The target is the putative Se/S carrier protein-like domain-containing protein from Clostridia.

Target sequence: MRADTYYMLSFESTHEAIAAQRRFKDRVPVCVMPTLRAVQAGCGISLRVEAQDAKKLKAAIPNGLEAGWRLFWVQGGAPVKIEAEDL

Starting nanobody, numbered sequentially along the chain: QVQLQESGGGLVQAGGSLRLSCAASGSTSKIKAMGWYRQAPGKQRELLASILRSGNSWYADSVKDRFTISRDNAKNTVYLQINSLKPEDTAVYYCNSVILGPGDRPEQYWGQGTQVTVSS

Structure prediction before any mutation:
Amino acid sequence: MRADTYYMLSFESTHEAIAAQRRFKDRVPVCVMPTLRAVQAGCGISLRVEAQDAKKLKAAIPNGLEAGWRLFWVQGGAPVKIEAEDL
Amino acid sequence: QVQLQESGGGLVQAGGSLRLSCAASGSTSKIKAMGWYRQAPGKQRELLASILRSGNSWYADSVKDRFTISRDNAKNTVYLQINSLKPEDTAVYYCNSVILGPGDRPEQYWGQGTQVTVSS
Repeated sequence: MRADTYYMLSFESTHEAIAAQRRFKDRVPVCVMPTLRAVQAGCGISLRVEAQDAKKLKAAIPNGLEAGWRLFWVQGGAPVKIEAEDL
Repeated sequence: QVQLQESGGGLVQAGGSLRLSCAASGSTSKIKAMGWYRQAPGKQRELLASILRSGNSWYADSVKDRFTISRDNAKNTVYLQINSLKPEDTAVYYCNSVILGPGDRPEQYWGQGTQVTVSS
């Protein structure tokens, strides 16, 4: 059973999602996931980052989130919007 | 490890209000998030509200106009104000915390629950 607490990174376009996935390759383990329905995003795919990889994710975004990116702590299917400082 | 103690449940008439409290003790500096769930007989446990250490919060659509989660960091306590209660809100309400355990792996801790019963 996969953990039901994790981070989700959402994007405004598929190009942004693909670019982020490539940026994170070999730096942060990520999995593609459907964007949760509660999140109003421009694109239907998001990246899942496991909770234990928060520090790796923070290190991969030293200047914070790119414009259009949103970051969520997901708990029980509920996306709580957070900022990079919350990692 | 974290211990959670709920209080504030009870019997209330429809239209009434209750404030639930959840006091956390133990390794509270590692708490990432706290939240409230409920479980009615024959139903699955559902997340109602969650609040992060930062104060960021989330509510289920079914309760967002009636319930308010808040926290008192000095007391390591979260509250759930539940207003305009309906008989369908009758359930056991559980406090939950998520902490980062060894290897920063998430671990959940639960209170024993507090009964809320809403009569018409």

All structures and outcomes here are computed, with none measured experimentally.

## Position 54: tyrosine

If you change the binder's serine 54 to tyrosine, predicted binding stays put. This CDR2 serine only grazes the target's Asp86. The ring rests against that residue, but the binder's Trp58 loses the target's Pro79, perhaps cancelling any gain.

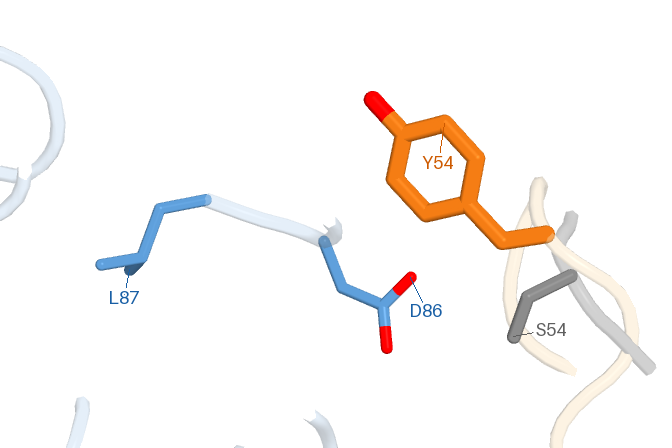
Serine 54 to tyrosine near Asp86 and Leu87, with the old side chain gray, the new one orange and target residues blue. Here and below, any dashes link polar atoms that lie close in one sampled model; the text counts only contacts that most of the models share.

## Position 54: glutamine

Serine 54 to glutamine leaves predicted binding on par with the working design, still the starting sequence. Glutamine lies against the target's Asp86 and hydrogen-bonds to its backbone. A bond here may merely replace one to water, and serine stays.

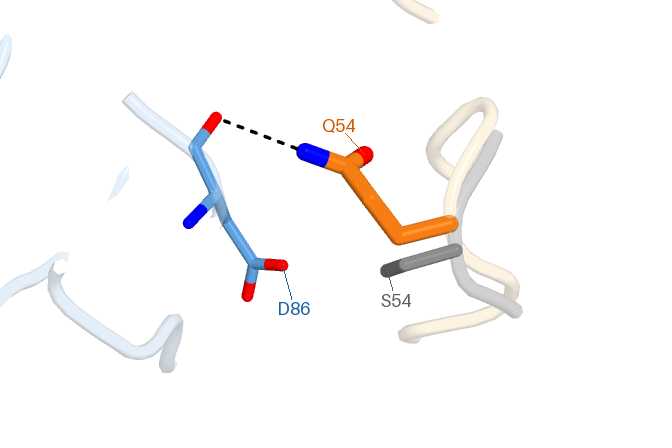
Serine 54 to glutamine beside the target's Asp86.

## Position 58: histidine

The tryptophan 58 to histidine variant is predicted to bind worse than the working design. This CDR2 tryptophan covers Ala78, Pro79 and Val80 on a target strand. Histidine keeps Ala78 and bonds to the Pro79 backbone, but its smaller, more polar ring probably buries too little of this nonpolar patch.

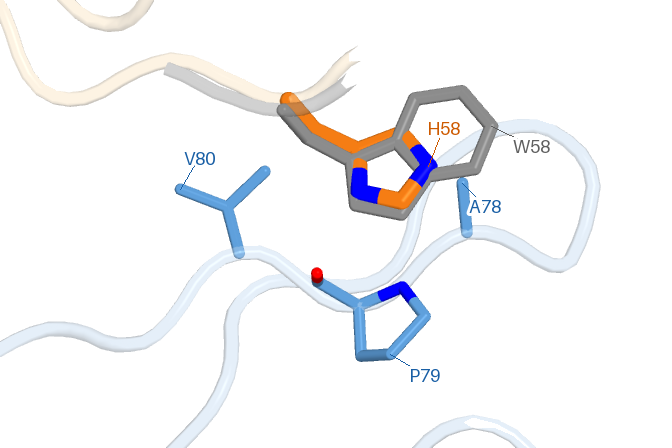
Tryptophan 58 to histidine with the target's Ala78, Pro79 and Val80.

## Position 106: leucine

Change proline 106 to leucine and predicted binding drops sharply. The CDR3 proline sits against the target's Ala51, whereas the leucine variant cannot be placed reliably on the target. Proline restricts its own backbone, so it may be holding the loop in shape.

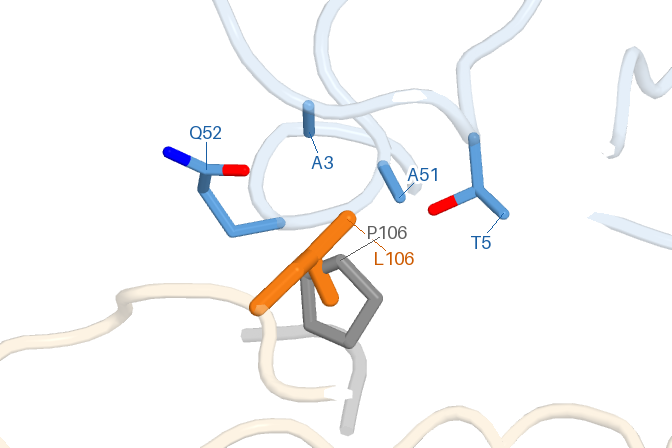
Proline 106 to leucine near the target's Thr5, Ala51 and Gln52.

## Position 100: phenylalanine

Leucine 100 to phenylalanine gives a binder predicted to be looser than the working design. This CDR3 leucine makes no consistent contact, and the ring only brushes the target's Tyr7 and Ala51. The binder's Trp58 also loses Pro79, though these small changes hardly explain the decline.

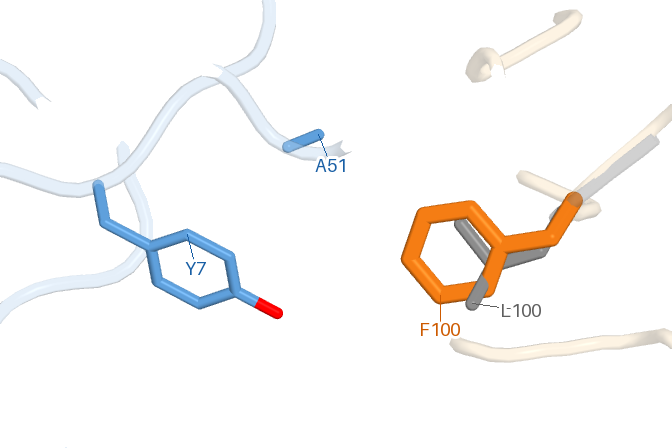
Leucine 100 to phenylalanine near the target's Tyr7 and Ala51.

## Position 52: tyrosine

The leucine 52 to tyrosine variant is computed to bind about as well as the working design. In CDR2, leucine meets the target's Trp73 and Val80. Tyrosine keeps Trp73, exchanges Val80 for Ile82 and hydrogen-bonds to Tyr7. The binder's Lys32 and Ser50 lose bonds to the Asp86 backbone and Gln75, respectively, suggesting an even trade.

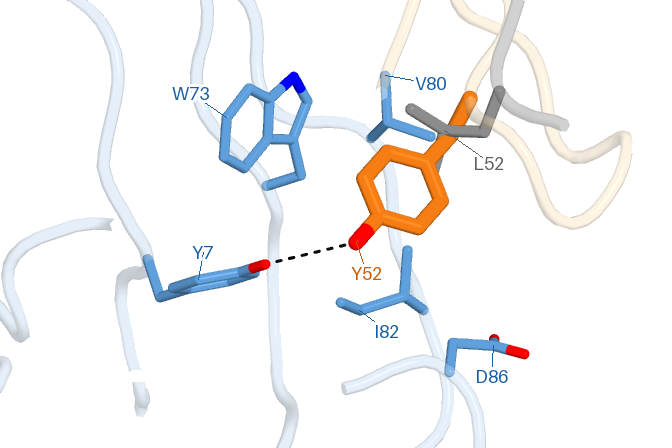
Leucine 52 to tyrosine among the target's Tyr7, Trp73, Val80 and Ile82.

## Positions 33 and 105

If you combine alanine 33 to valine with arginine 105 to serine, predicted binding falls steeply. Ala33 in CDR1 lightly touches the target's Trp73 and Gln75, while Arg105 in CDR3 skims its Gln52. The variant has no dependable modelled arrangement, and either substitution could be responsible.

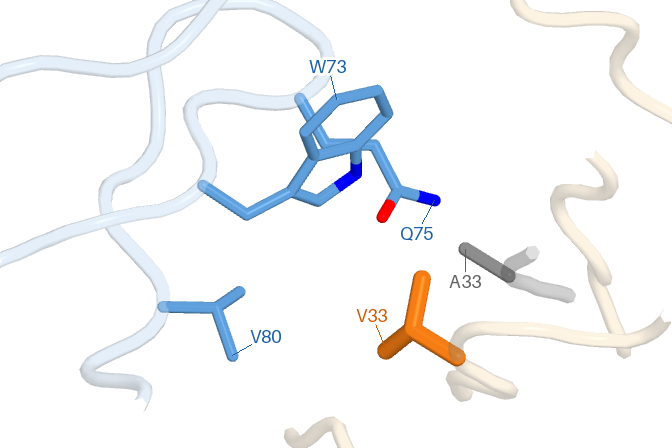
Alanine 33 to valine near the target's Trp73, Gln75 and Val80.

## Position 33: serine

Alanine 33 to serine makes the binder tighter in the prediction. Where alanine scarcely reaches the target's Trp73 and Gln75, serine hydrogen-bonds to both, apparently supplying a polar partner with little added bulk. The binder's Ser50 loses its own Gln75 bond and Trp58 slips off Pro79 and Val80, but framework Leu47 gains the target's Gly76. Ser33 enters the working design.

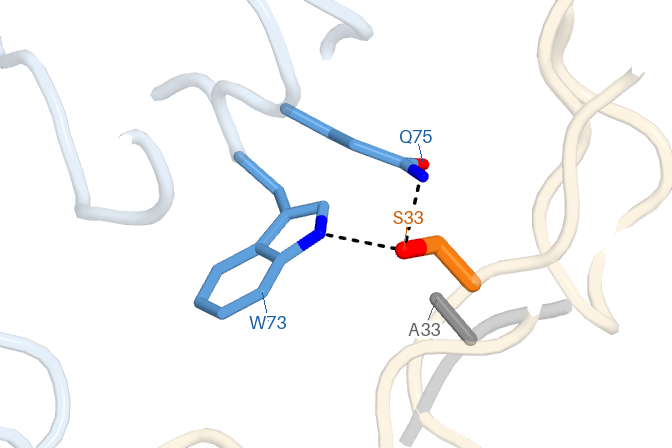
Alanine 33 to serine with the target's Trp73 and Gln75.

## Positions 58 and 100

The variant pairing tryptophan 58 to tyrosine with leucine 100 to asparagine is predicted to bind far worse. Tyr58 keeps the target's Ala78 and adds Pro79, while Asn100 gives up leucine's glancing contacts with Tyr7, Ala51 and Trp73. The binder's Lys32 loses its Asp86 backbone bond. Reduced nonpolar bulk may matter, but the two effects cannot be separated.

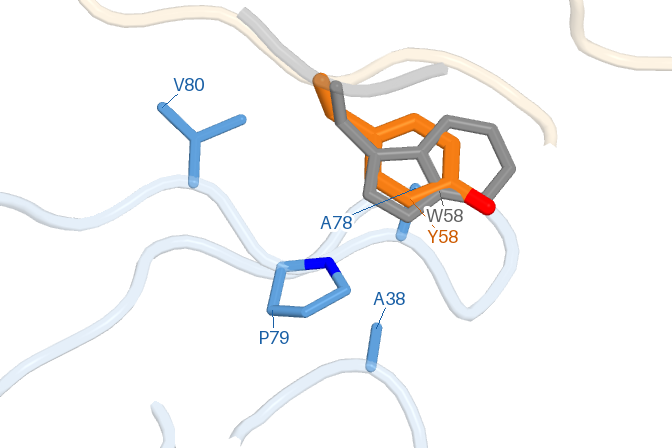
Tryptophan 58 to tyrosine near the target's Ala78, Pro79 and Val80.

## Position 50: isoleucine

If you change serine 50 to isoleucine, predicted binding goes up. This CDR2 serine now only skims the target's Gln75, Ala78 and Val80. Isoleucine settles against Gln75 and Val80, plausibly filling a gap with nonpolar surface. The binder's Trp58 regains Pro79, although Ser33 loses its Trp73 bond. Ile50 is carried forward.

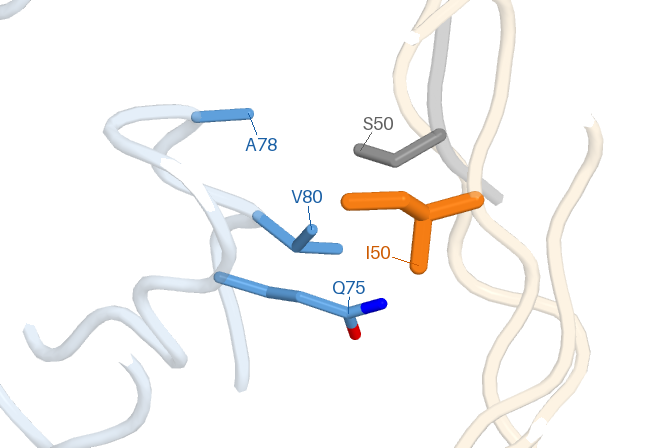
Serine 50 to isoleucine with the target's Gln75, Ala78 and Val80.

## Position 104: asparagine

Aspartate 104 to asparagine leaves expected binding level with the working design. Both side chains lie against the target's Gln52 from CDR3. The starting design's salt bridge to the target's Lys55 is already absent, which may be why removing the charge costs nothing evident. Aspartate stays.

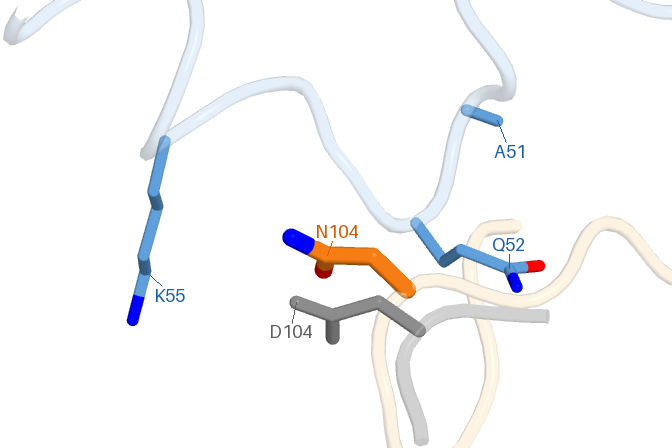
Aspartate 104 to asparagine near the target's Gln52 and Lys55.

## Position 106: tyrosine

The proline 106 to tyrosine variant is predicted to bind worse. Tyrosine keeps the target's Ala51, reaches Trp73, hydrogen-bonds to Tyr7 and makes a backbone bond with Ala3. However, the binder's Lys32 loses its Tyr7 bond and Val98 leaves Gln75. The new contacts seem to come at the expense of established ones.

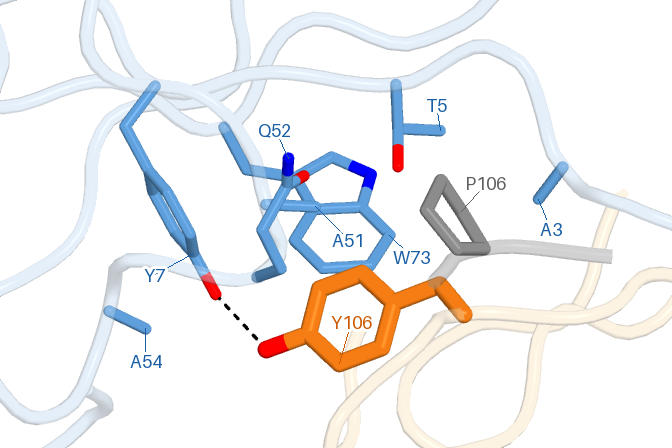
Proline 106 to tyrosine among the target's Ala3, Tyr7, Ala51 and Trp73.

## Position 106: arginine

Change proline 106 to arginine and predicted binding goes down. Arginine reaches the same target residues as tyrosine, and the binder's Lys32 and Val98 suffer the same losses. Such different side chains behaving alike suggests that the cost lies in giving up a compact, rigid residue.

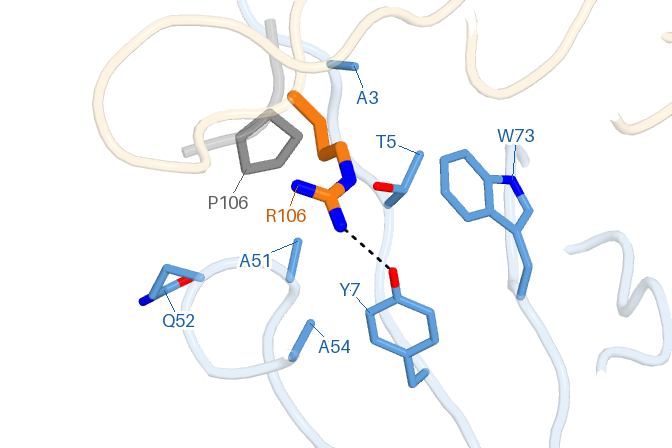
Proline 106 to arginine among the target's Ala3, Tyr7, Ala51 and Trp73.

## Positions 33 and 106

Serine 33 to alanine with proline 106 to valine yields a looser binder in the prediction. Ala33 touches the target's Trp73 but cannot keep serine's bond to Gln75. Val106 retains the target's Ala51 and adds Thr5, yet the binder's Lys32 again loses its Tyr7 bond. Earlier variants suggest that both substitutions could contribute.

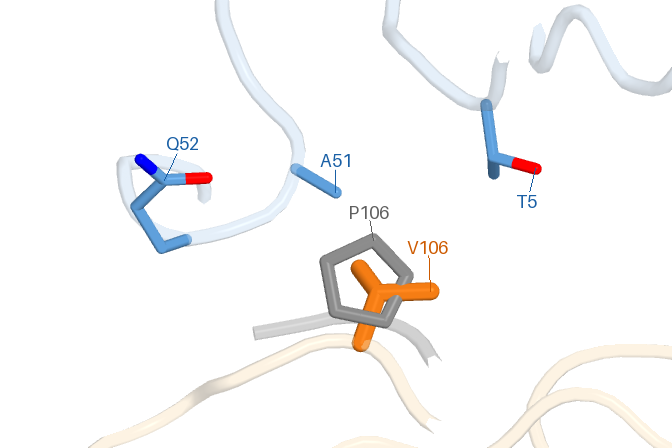
Proline 106 to valine near the target's Thr5, Ala51 and Gln52.

## Positions 35 and 52

The variant combining glycine 35 to alanine with leucine 52 to isoleucine is predicted to bind better. Ala35 in CDR1 just reaches the target's Gln75, where glycine had no lasting contact. Ile52 trades the target's Trp73 and Val80 for Ile82 and Asp86. The binder's Ser33 recovers its Trp73 bond, and Asp104 its salt bridge to Lys55. The fit may be snugger, though neither substitution can be credited alone. Both join the working design.

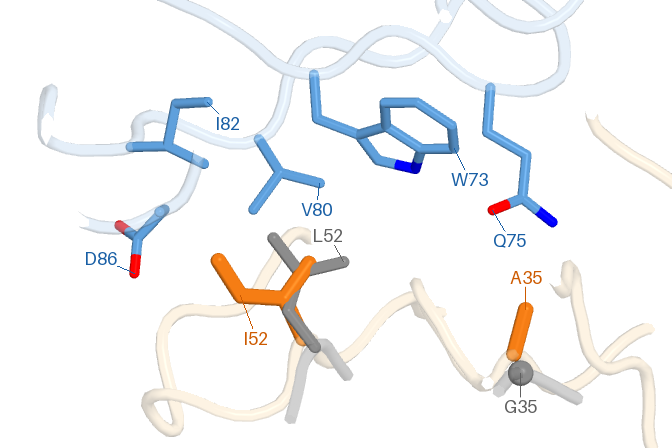
Glycine 35 to alanine and leucine 52 to isoleucine near the target's Gln75, Val80, Ile82 and Asp86.

## Positions 33 and 35

If you make serine 33 to arginine together with alanine 35 to isoleucine, predicted binding drops sharply. Ile35 presses more fully against the target's Gln75. Arg33 abandons serine's bonds to Trp73 and Gln75 for Tyr7 and the Asp86 backbone. The binder's Lys32 loses those very partners, along with Trp73, as though displaced by its long neighbor.

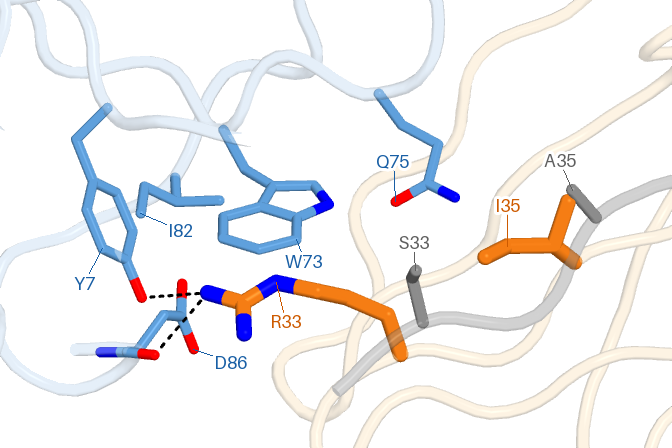
Serine 33 to arginine and alanine 35 to isoleucine near the target's Tyr7, Trp73, Gln75 and Asp86.

## Positions 33 and 96

Serine 33 to arginine with asparagine 96 to lysine leaves the binder much looser in the prediction. Arg33 again takes over Lys32's target partners, and Lys96 in CDR3 forfeits asparagine's hydrogen bond to the target's Gln75. The repeated rearrangement makes arginine a suspect, although it is never tested alone.

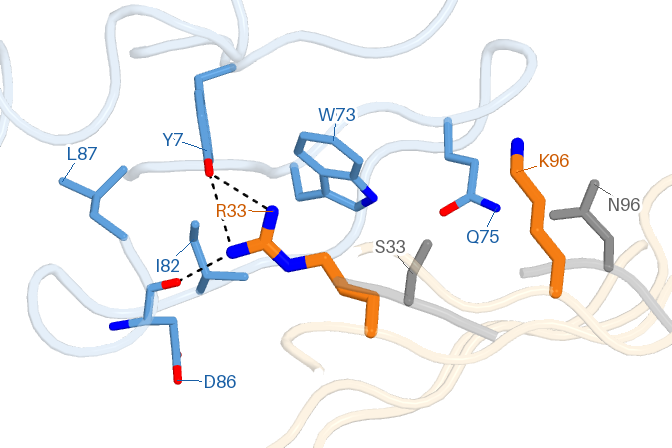
Serine 33 to arginine and asparagine 96 to lysine near the target's Tyr7, Trp73, Gln75 and Asp86.

## Position 57: threonine

The serine 57 to threonine variant is computed to bind on par with the working design. Either CDR2 residue only grazes the target's Val80, so the extra methyl probably buries little. The binder's Ser33 loses its Trp73 bond without evident cost, and Ser57 stays.

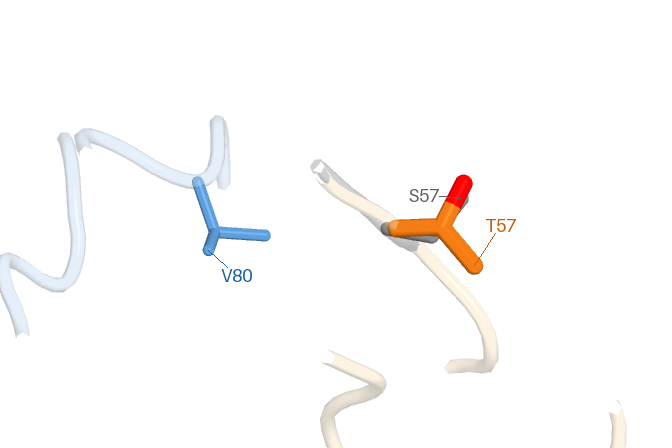
Serine 57 to threonine near the target's Val80.

## What the target wants

The best design carries alanine 33 to serine, glycine 35 to alanine, serine 50 to isoleucine and leucine 52 to isoleucine. Its interface is confidently modelled, and it is predicted to bind far better than the starting nanobody.

Final sequence: QVQLQESGGGLVQAGGSLRLSCAASGSTSKIKSMAWYRQAPGKQRELLAIIIRSGNSWYADSVKDRFTISRDNAKNTVYLQINSLKPEDTAVYYCNSVILGPGDRPEQYWGQGTQVTVSS

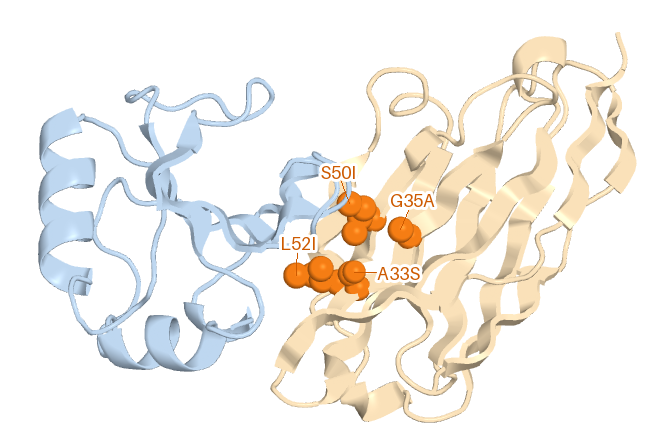
The final complex, with the target pale blue, the binder pale orange and the substituted side chains as orange spheres.

The predictions favor compact polar partners for the target's Trp73 and Gln75: binder Ser33 bonds to both and Asn96 to Gln75. They also favor leaving binder Lys32 free to reach Tyr7, Trp73 and the Asp86 backbone.

Along the target's stretch from Ala78 to Ile82, they favor nonpolar bulk: binder Trp58 over Ala78, Pro79 and Val80, Ile50 against Val80, and Ile52 against Ile82, this last supported only together with Ala35. Binder Asn56 adds a bond to the Lys81 backbone. In CDR3, Val98 meets the target's Thr5 and Trp73, and proline is the preferred residue at 106, against Ala51.

The substitutions tried at binder positions 54, 57 and 104 make little predicted difference. The predictions argue against replacing Pro106, shrinking Trp58 or putting phenylalanine at 100 and, less certainly, against anything bulkier than serine at 33.